Client: The target is an HK97 gp10 family phage protein from Foxunavirus: MELKQATPEELDKISMRQIAIDAFHMVVAERQRQIETGRTPQRDALYHMGELGRAAASYAAPKGFRRVGPDNVTPLIWPWGPGTFKSEPQTVDGRLGELAKAGALVLAEMERLLLTKS

The starting nanobody, numbered sequentially along its chain, is: QVQLQESGGGLVQAGGSLRLSCAASGNTIKYPNAGWYRQAPGKEREFVASIIWNGVTEYADSVKGRFTISRDNAKNTVYLQMNSLKPEDTAVYYCAVHDASDPDAPTIELYWGQGTQVTVSS

Here is the predicted structure of the unmutated complex.
Amino acid sequence: MELKQATPEELDKISMRQIAIDAFHMVVAERQRQIETGRTPQRDALYHMGELGRAAASYAAPKGFRRVGPDNVTPLIWPWGPGTFKSEPQTVDGRLGELAKAGALVLAEMERLLLTKS
Amino acid sequence: QVQLQESGGGLVQAGGSLRLSCAASGNTIKYPNAGWYRQAPGKEREFVASIIWNGVTEYADSVKGRFTISRDNAKNTVYLQMNSLKPEDTAVYYCAVHDASDPDAPTIELYWGQGTQVTVSS
Repeated sequence: MELKQATPEELDKISMRQIAIDAFHMVVAERQRQIETGRTPQRDALYHMGELGRAAASYAAPKGFRRVGPDNVTPLIWPWGPGTFKSEPQTVDGRLGELAKAGALVLAEMERLLLTKS
Repeated sequence: QVQLQESGGGLVQAGGSLRLSCAASGNTIKYPNAGWYRQAPGKEREFVASIIWNGVTEYADSVKGRFTISRDNAKNTVYLQMNSLKPEDTAVYYCAVHDASDPDAPTIELYWGQGTQVTVSS
């Protein structure tokens, strides 16, 4: 069986799929970092005030849409104390870092919920 | 180490009011996230209301407009004002407080009170 040469359109689809894979890897790498620093599903099982979802929403929202407290940085829905929200510059790289955290926090909440079903 | 002491429960007629208090003693929690939960006989413990360290509140749908959570930081005390009480509000009410200082702490310091009985008669 002879392999046909990829068309320009087929090469474009391969490039778009690699972008999607890279985005997933950024979220997974951040989730792994969280677990390595002690943010495990077993620890998180004690949360019951929507902390992980609130934190995910805080990072997912772009800076201009965040309602912030007196320090002009920490979103009002952020569940932890001052200085714990890690705002980034609103550049492509900064937003990717914030969005990786948002995705990882969604994963953490899903893991917490799945653990409570067992 | 933190100790929580609830008070203010009792017997009240439907339509009446009660104010629950949850006083914290021992170590000071710098960023306390507090909540009230209740458990009726034969039922699961359910969320009633919460107030996080910066004052943002949340309520269960069943109590919205009737209950108000508040905090007095000078007294290290969280309150639940319960108005327009119904027989369905009958339960043991528990206070819980979580130290929200560090999202990276290896353990979550969550403290529970012993509970206070609220009985609403028809």

Consultant: Every structure and effect here comes from comparing computed models, not from measurement.

Client: After E58D, I108P and L110E, does the binder bind the target more or less avidly?

Consultant: More avidly, the predictions suggest. In CDR3, E110 keeps leucine's packing on target H48, adds a hydrogen bond to it and reaches target L46. P108 still rests on target R43 and L46 but loses Y47, while CDR2 position 58 only grazes target R54 either way. A polar partner may suit the histidine, though no change is tested alone. This becomes the current lead.

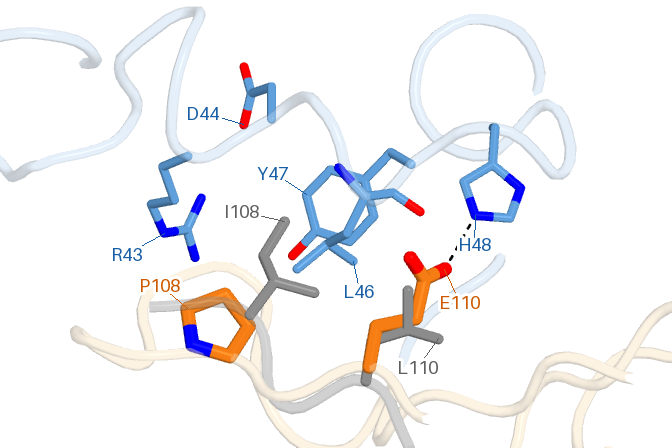
I108P and L110E near target R43, L46, Y47 and H48, with old side chains gray, new ones orange and target residues blue. Each close-up shows one of several predicted models, with close polar atoms joined by dashes; the text counts only contacts that most of the models share.

Client: Do S50G, S101D, D102E and A105G confer improved recognition of the target?

Consultant: No, predicted recognition worsens sharply, and no reliable binding arrangement emerges. In the lead, binder S50 packs against target M49, A105's backbone hydrogen-bonds to target R43, and positions 101 and 102 make little contact. The glycines could remove packing and loosen CDR3, but the cause cannot be isolated.

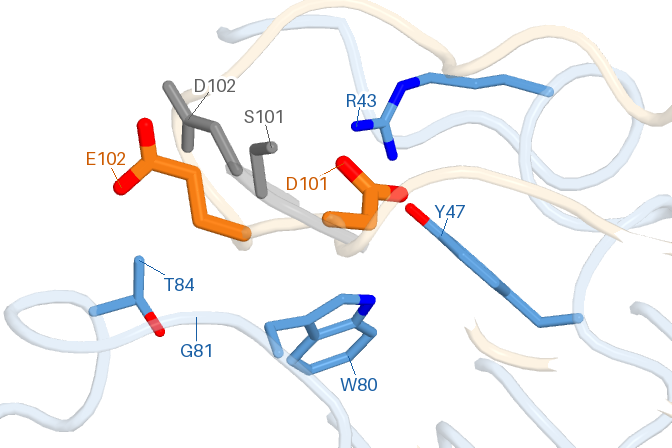
S101D and D102E, laid onto the earlier pose, near target R43, G81 and T84.

Client: Does D104N impair binding to the target?

Consultant: No, predicted binding is left intact. This CDR3 residue trades a salt bridge with target R39 for a hydrogen bond, so a neutral polar partner appears sufficient. With no clear gain, the lead keeps D104.

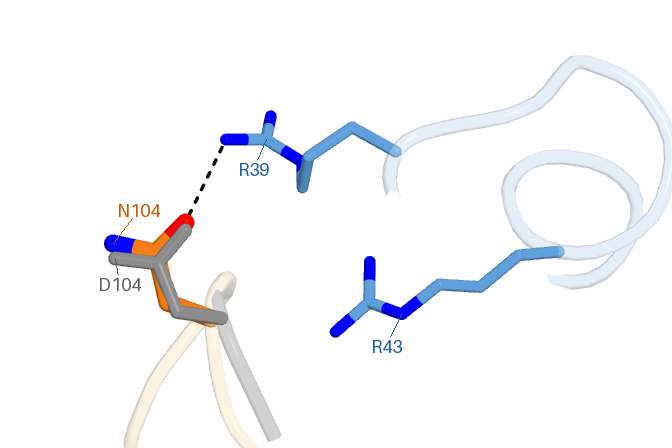
D104N beside target R39 and R43.

Client: Determine whether binding rises after S101G.

Consultant: No, it stays flat in the model. In CDR3, serine only brushes target G81 and T84. Glycine makes a backbone-to-backbone hydrogen bond with G81, and binder N33 gains a bond to target E51, but these bring no evident benefit. S101 stays.

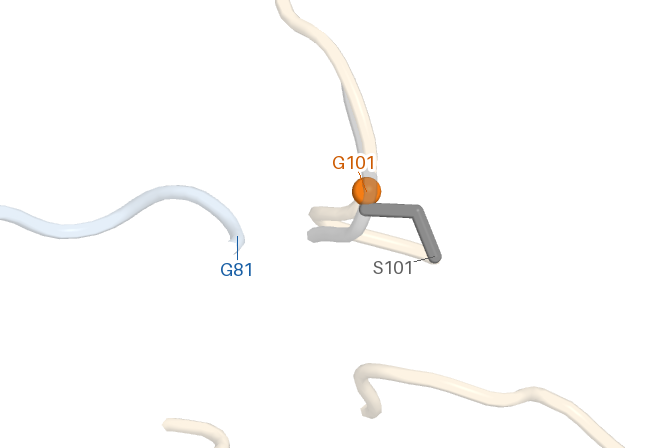
S101G beside target G81.

Client: Rate S101M as a modification to binding.

Consultant: Harmful, according to the prediction. Methionine skims target G81 and T84 just as serine does, but contacts shift elsewhere. Binder N33 exchanges its bond to target P79's backbone for one to E51, while binder W53 bonds to P79 and I52 packs on target R54. Framework Y37 loses its bond to target H48's backbone, and framework W112 loses its packing there. That rearrangement may be the cost, though its cause is unclear. The change is dropped.

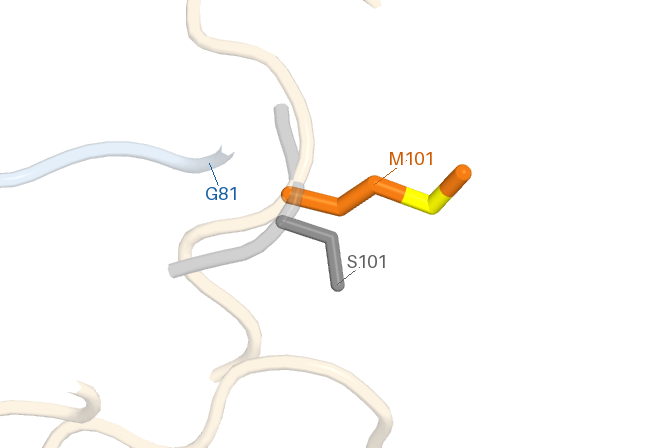
S101M beside target G81.

Client: True or false: S101T strengthens binding to the target.

Consultant: False; computed binding is essentially unchanged. Threonine is as loosely associated with target G81 and T84 as serine, so its extra methyl apparently finds nothing to grip. The lead stands.

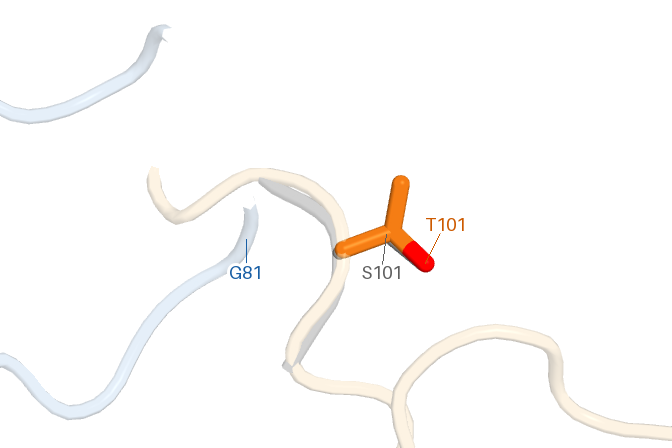
S101T beside target G81.

Client: After G35K, S50R and N54R, does the binder bind more or less avidly?

Consultant: Far less avidly, it seems, since the model cannot place it with confidence. In the lead, binder G35 and S50 lie by target M49, and N54 in CDR2 hydrogen-bonds to target L76's backbone. Long, charged side chains could crowd the methionine or disrupt that bond, but their effects cannot be separated.

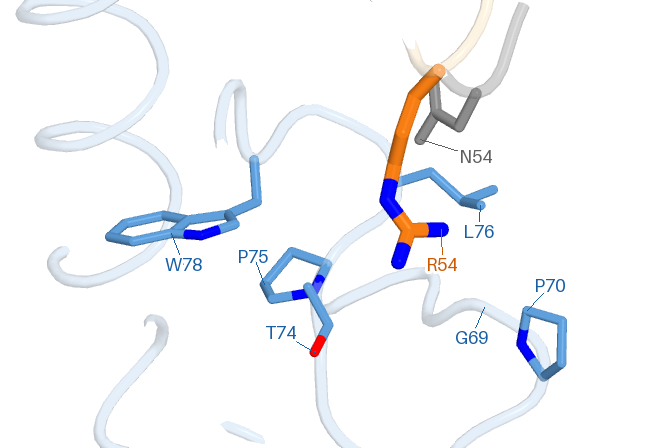
N54R near target T74, P75, L76 and W78.

Client: Does S101K confer improved recognition?

Consultant: No; predicted recognition is unaffected. Lysine also makes only glancing contact with target G81 and T84. Since this long side chain is tolerated, size alone does not explain the methionine result. The lead keeps serine.

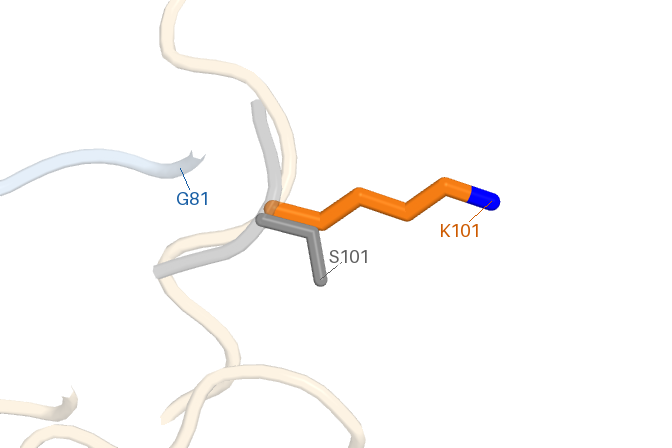
S101K beside target G81.

Client: Does A100L impair binding?

Consultant: Yes, predicted binding is severely impaired, leaving no dependable model of the complex. A100 in CDR3 packs against target W80 while its backbone hydrogen-bonds to that of target G81. Such a close approach probably leaves room for a methyl group but not for leucine. Alanine stays.

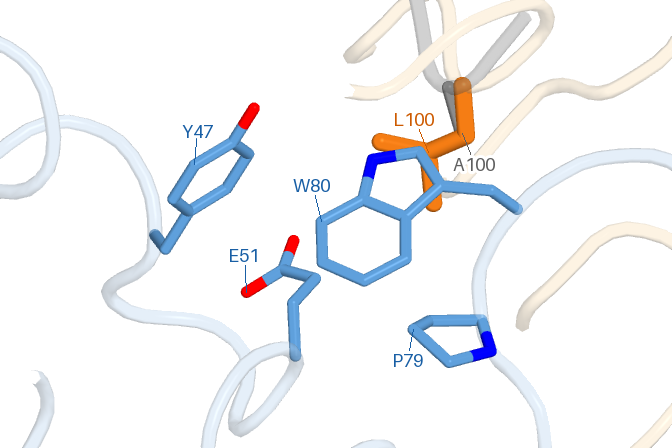
A100L among target Y47, E51, P79 and W80.

Client: Determine whether binding rises after I52Y, N54G, V56I and D58N.

Consultant: No, it is predicted to fall. Within CDR2, Y52 now packs on target R54 and P79, and I56 on R54 and I77, where both positions had only light contact. N58 still just grazes R54. However, G54 gives up the hydrogen bond to target L76's backbone, and binder Y37 loses its bond to target H48's backbone. Binder H98 swaps packing on target L46 for a hydrogen bond. The losses may outweigh the added packing, and the set is dropped.

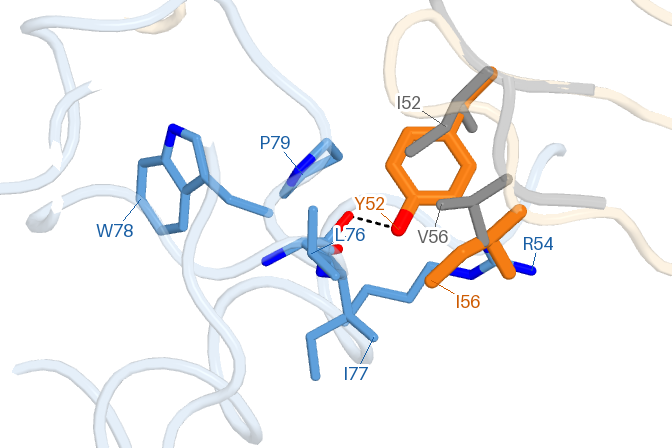
I52Y and V56I near target R54, L76, I77 and P79.

Client: Rate S50T, I52Y, D102N and P103R together.

Consultant: Very harmful, most likely; the prediction finds no convincing fit. In the lead, binder P103 nestles against target W80 and T84, with its backbone bonded to target R43. Arginine would remove that ring and put positive charge near R43. This is a plausible cause, but the accompanying changes by target M49, R54 and T84 could contribute.

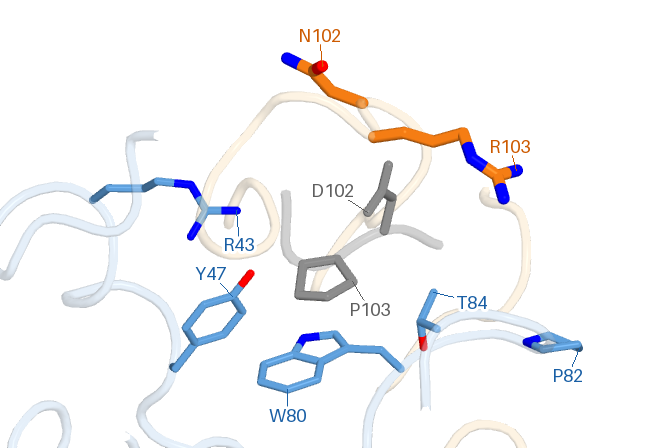
P103R and D102N, laid onto the earlier pose, near target R43, W80 and T84.

Client: True or false: P32Y, I52F, H98K and A105T strengthen binding.

Consultant: True, predicted binding improves. Where isoleucine made light contact, F52 packs on target M49, E51, R54 and P79. In CDR3, K98 turns histidine's hydrogen bond with target E51 into a salt bridge, bonds to target L46's backbone and packs on Y47 instead of M49. T105 keeps the backbone bond to target R43, and CDR1 position 32 has no stable contact before or after.

Binder W53 also gains packing on target T74 and a bond to W78's backbone, while binder S50 loses its packing and Y37 its bond to target H48's backbone. Better filling and charge pairing may both help, but credit stays with the set. This is now the current lead.

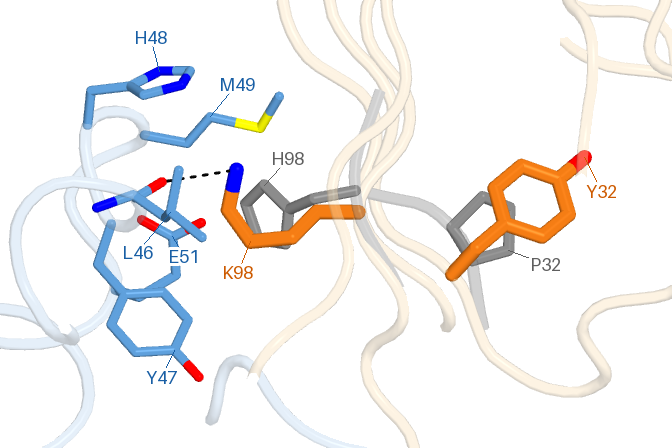
H98K and P32Y, with target L46, Y47, M49 and E51.

Client: After F52E, W53V, K98I and P103E, does the binder bind more or less avidly?

Consultant: Much less avidly, by prediction, with no trustworthy placement on the target. These changes remove binder F52's packing, W53's broad contact with the target loop around W80, K98's pairing with target E51 and P103's ring against target W80. Losing so much together probably undoes the interface, so the lead stands.

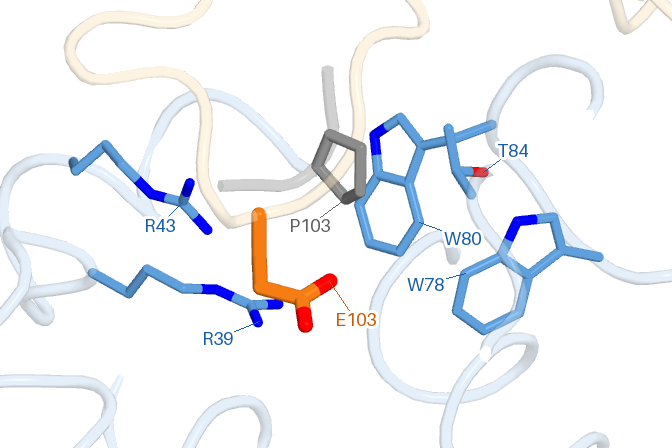
P103E, laid onto the earlier pose, near target R39, R43, W80 and T84.

Client: Does S50V confer improved recognition?

Consultant: Yes, modelled recognition improves. In the current lead, this CDR2 serine hardly reaches target M49, whereas valine packs against it. A small hydrophobic side chain plausibly suits the nonpolar methionine. Binder F52 loses its packing on target M49 and E51, and K98 loses its salt bridge, so that charge pair appears dispensable. This design becomes the current lead.

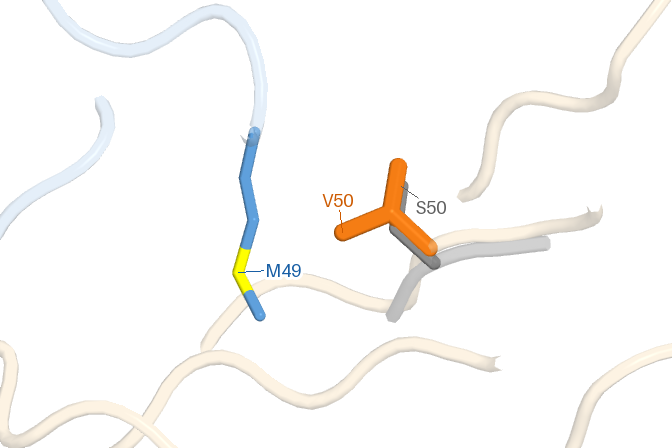
S50V beside target M49.

Client: Does T105I impair binding?

Consultant: Yes, binding is predicted to suffer. Both residues hydrogen-bond to target R43 through their CDR3 backbone, so the contacts do not explain the decline. Isoleucine may be too bulky for a spot that accepts alanine and threonine. T105 stays.

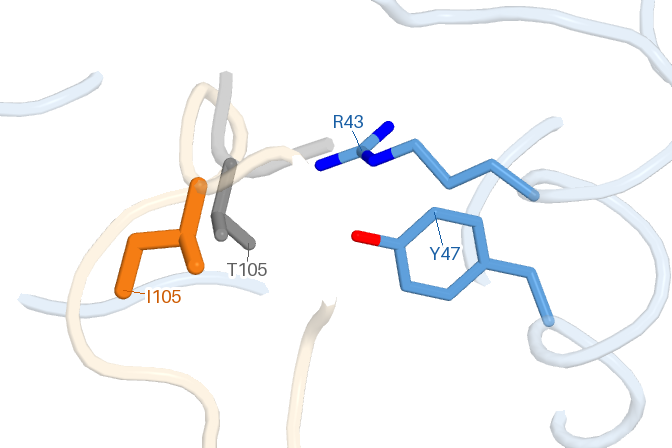
T105I near target R43 and Y47.

Client: Determine whether binding rises after W53M, K98H, A100F and D104E.

Consultant: No, it falls steeply in the prediction, and the binder finds no credible position. In the lead, binder W53 covers target T74 and P79 through P82, K98 engages target L46 and Y47, and D104 pairs with target R39. Phenylalanine at 100 probably crowds target W80, consistent with the leucine result, and losing the tryptophan could add to the damage. No single change can be blamed.

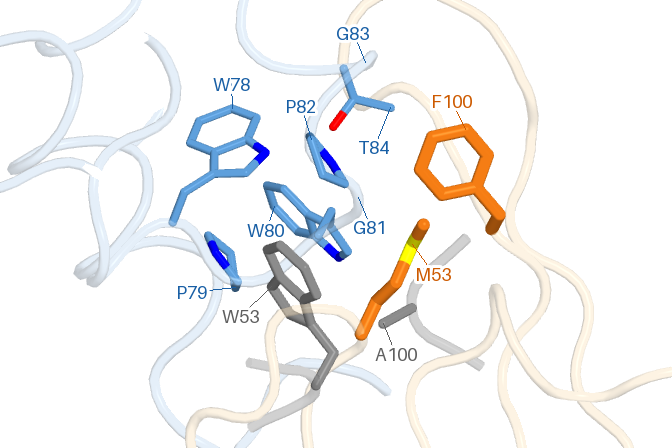
W53M and A100F against target W78, P79, W80, G81 and P82.

Client: Which design is best overall?

Consultant: The S50V design, which also carries P32Y, I52F, E58D, H98K, A105T, I108P and L110E. Its interface is confidently modelled, and its predicted binding is far better than the starting design's. Its sequence is: QVQLQESGGGLVQAGGSLRLSCAASGNTIKYYNAGWYRQAPGKEREFVAVIFWNGVTDYADSVKGRFTISRDNAKNTVYLQMNSLKPEDTAVYYCAVKDASDPDTPTPEEYWGQGTQVTVSS

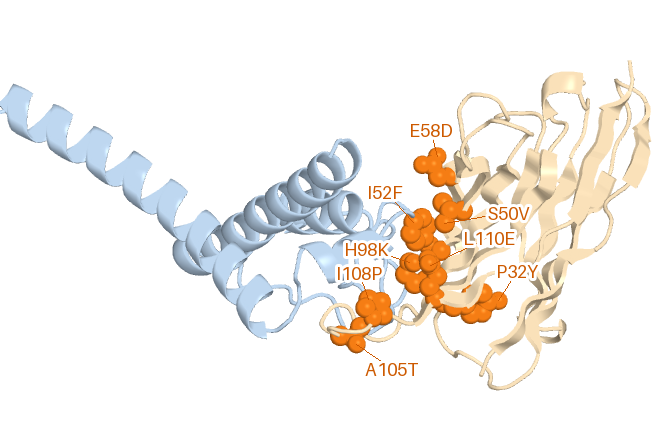
The final complex, with the target pale blue, the binder pale orange and side chains that differ from the start as orange spheres.

Client: What does this target want from a binder?

Consultant: The predictions favor close cover of the target loop from L76 to T84. Binder Y31 and W53 supply aromatic packing, N33, W53 and N54 hydrogen-bond to the target's backbone, and small A100 and compact P103 sit against target W80. Of these, only position 100 is tested alone.

Around target M49, R54 and P79, they favor a small hydrophobic residue at binder 50 and, less certainly, phenylalanine at 52. Target R43 to H48 is held by binder Y37, K98, P108, E110 and W112, with ring packing and polar partners for H48. Target R39 accepts either aspartate or asparagine at binder 104, while 105 does well with alanine or threonine.

The predictions argue against bulk at binder 100, isoleucine at 105 and methionine at 101, where no other single change helps either. Glycine or arginine at 50, and replacing W53, N54 or P103, also look risky, although those changes appear only in combinations.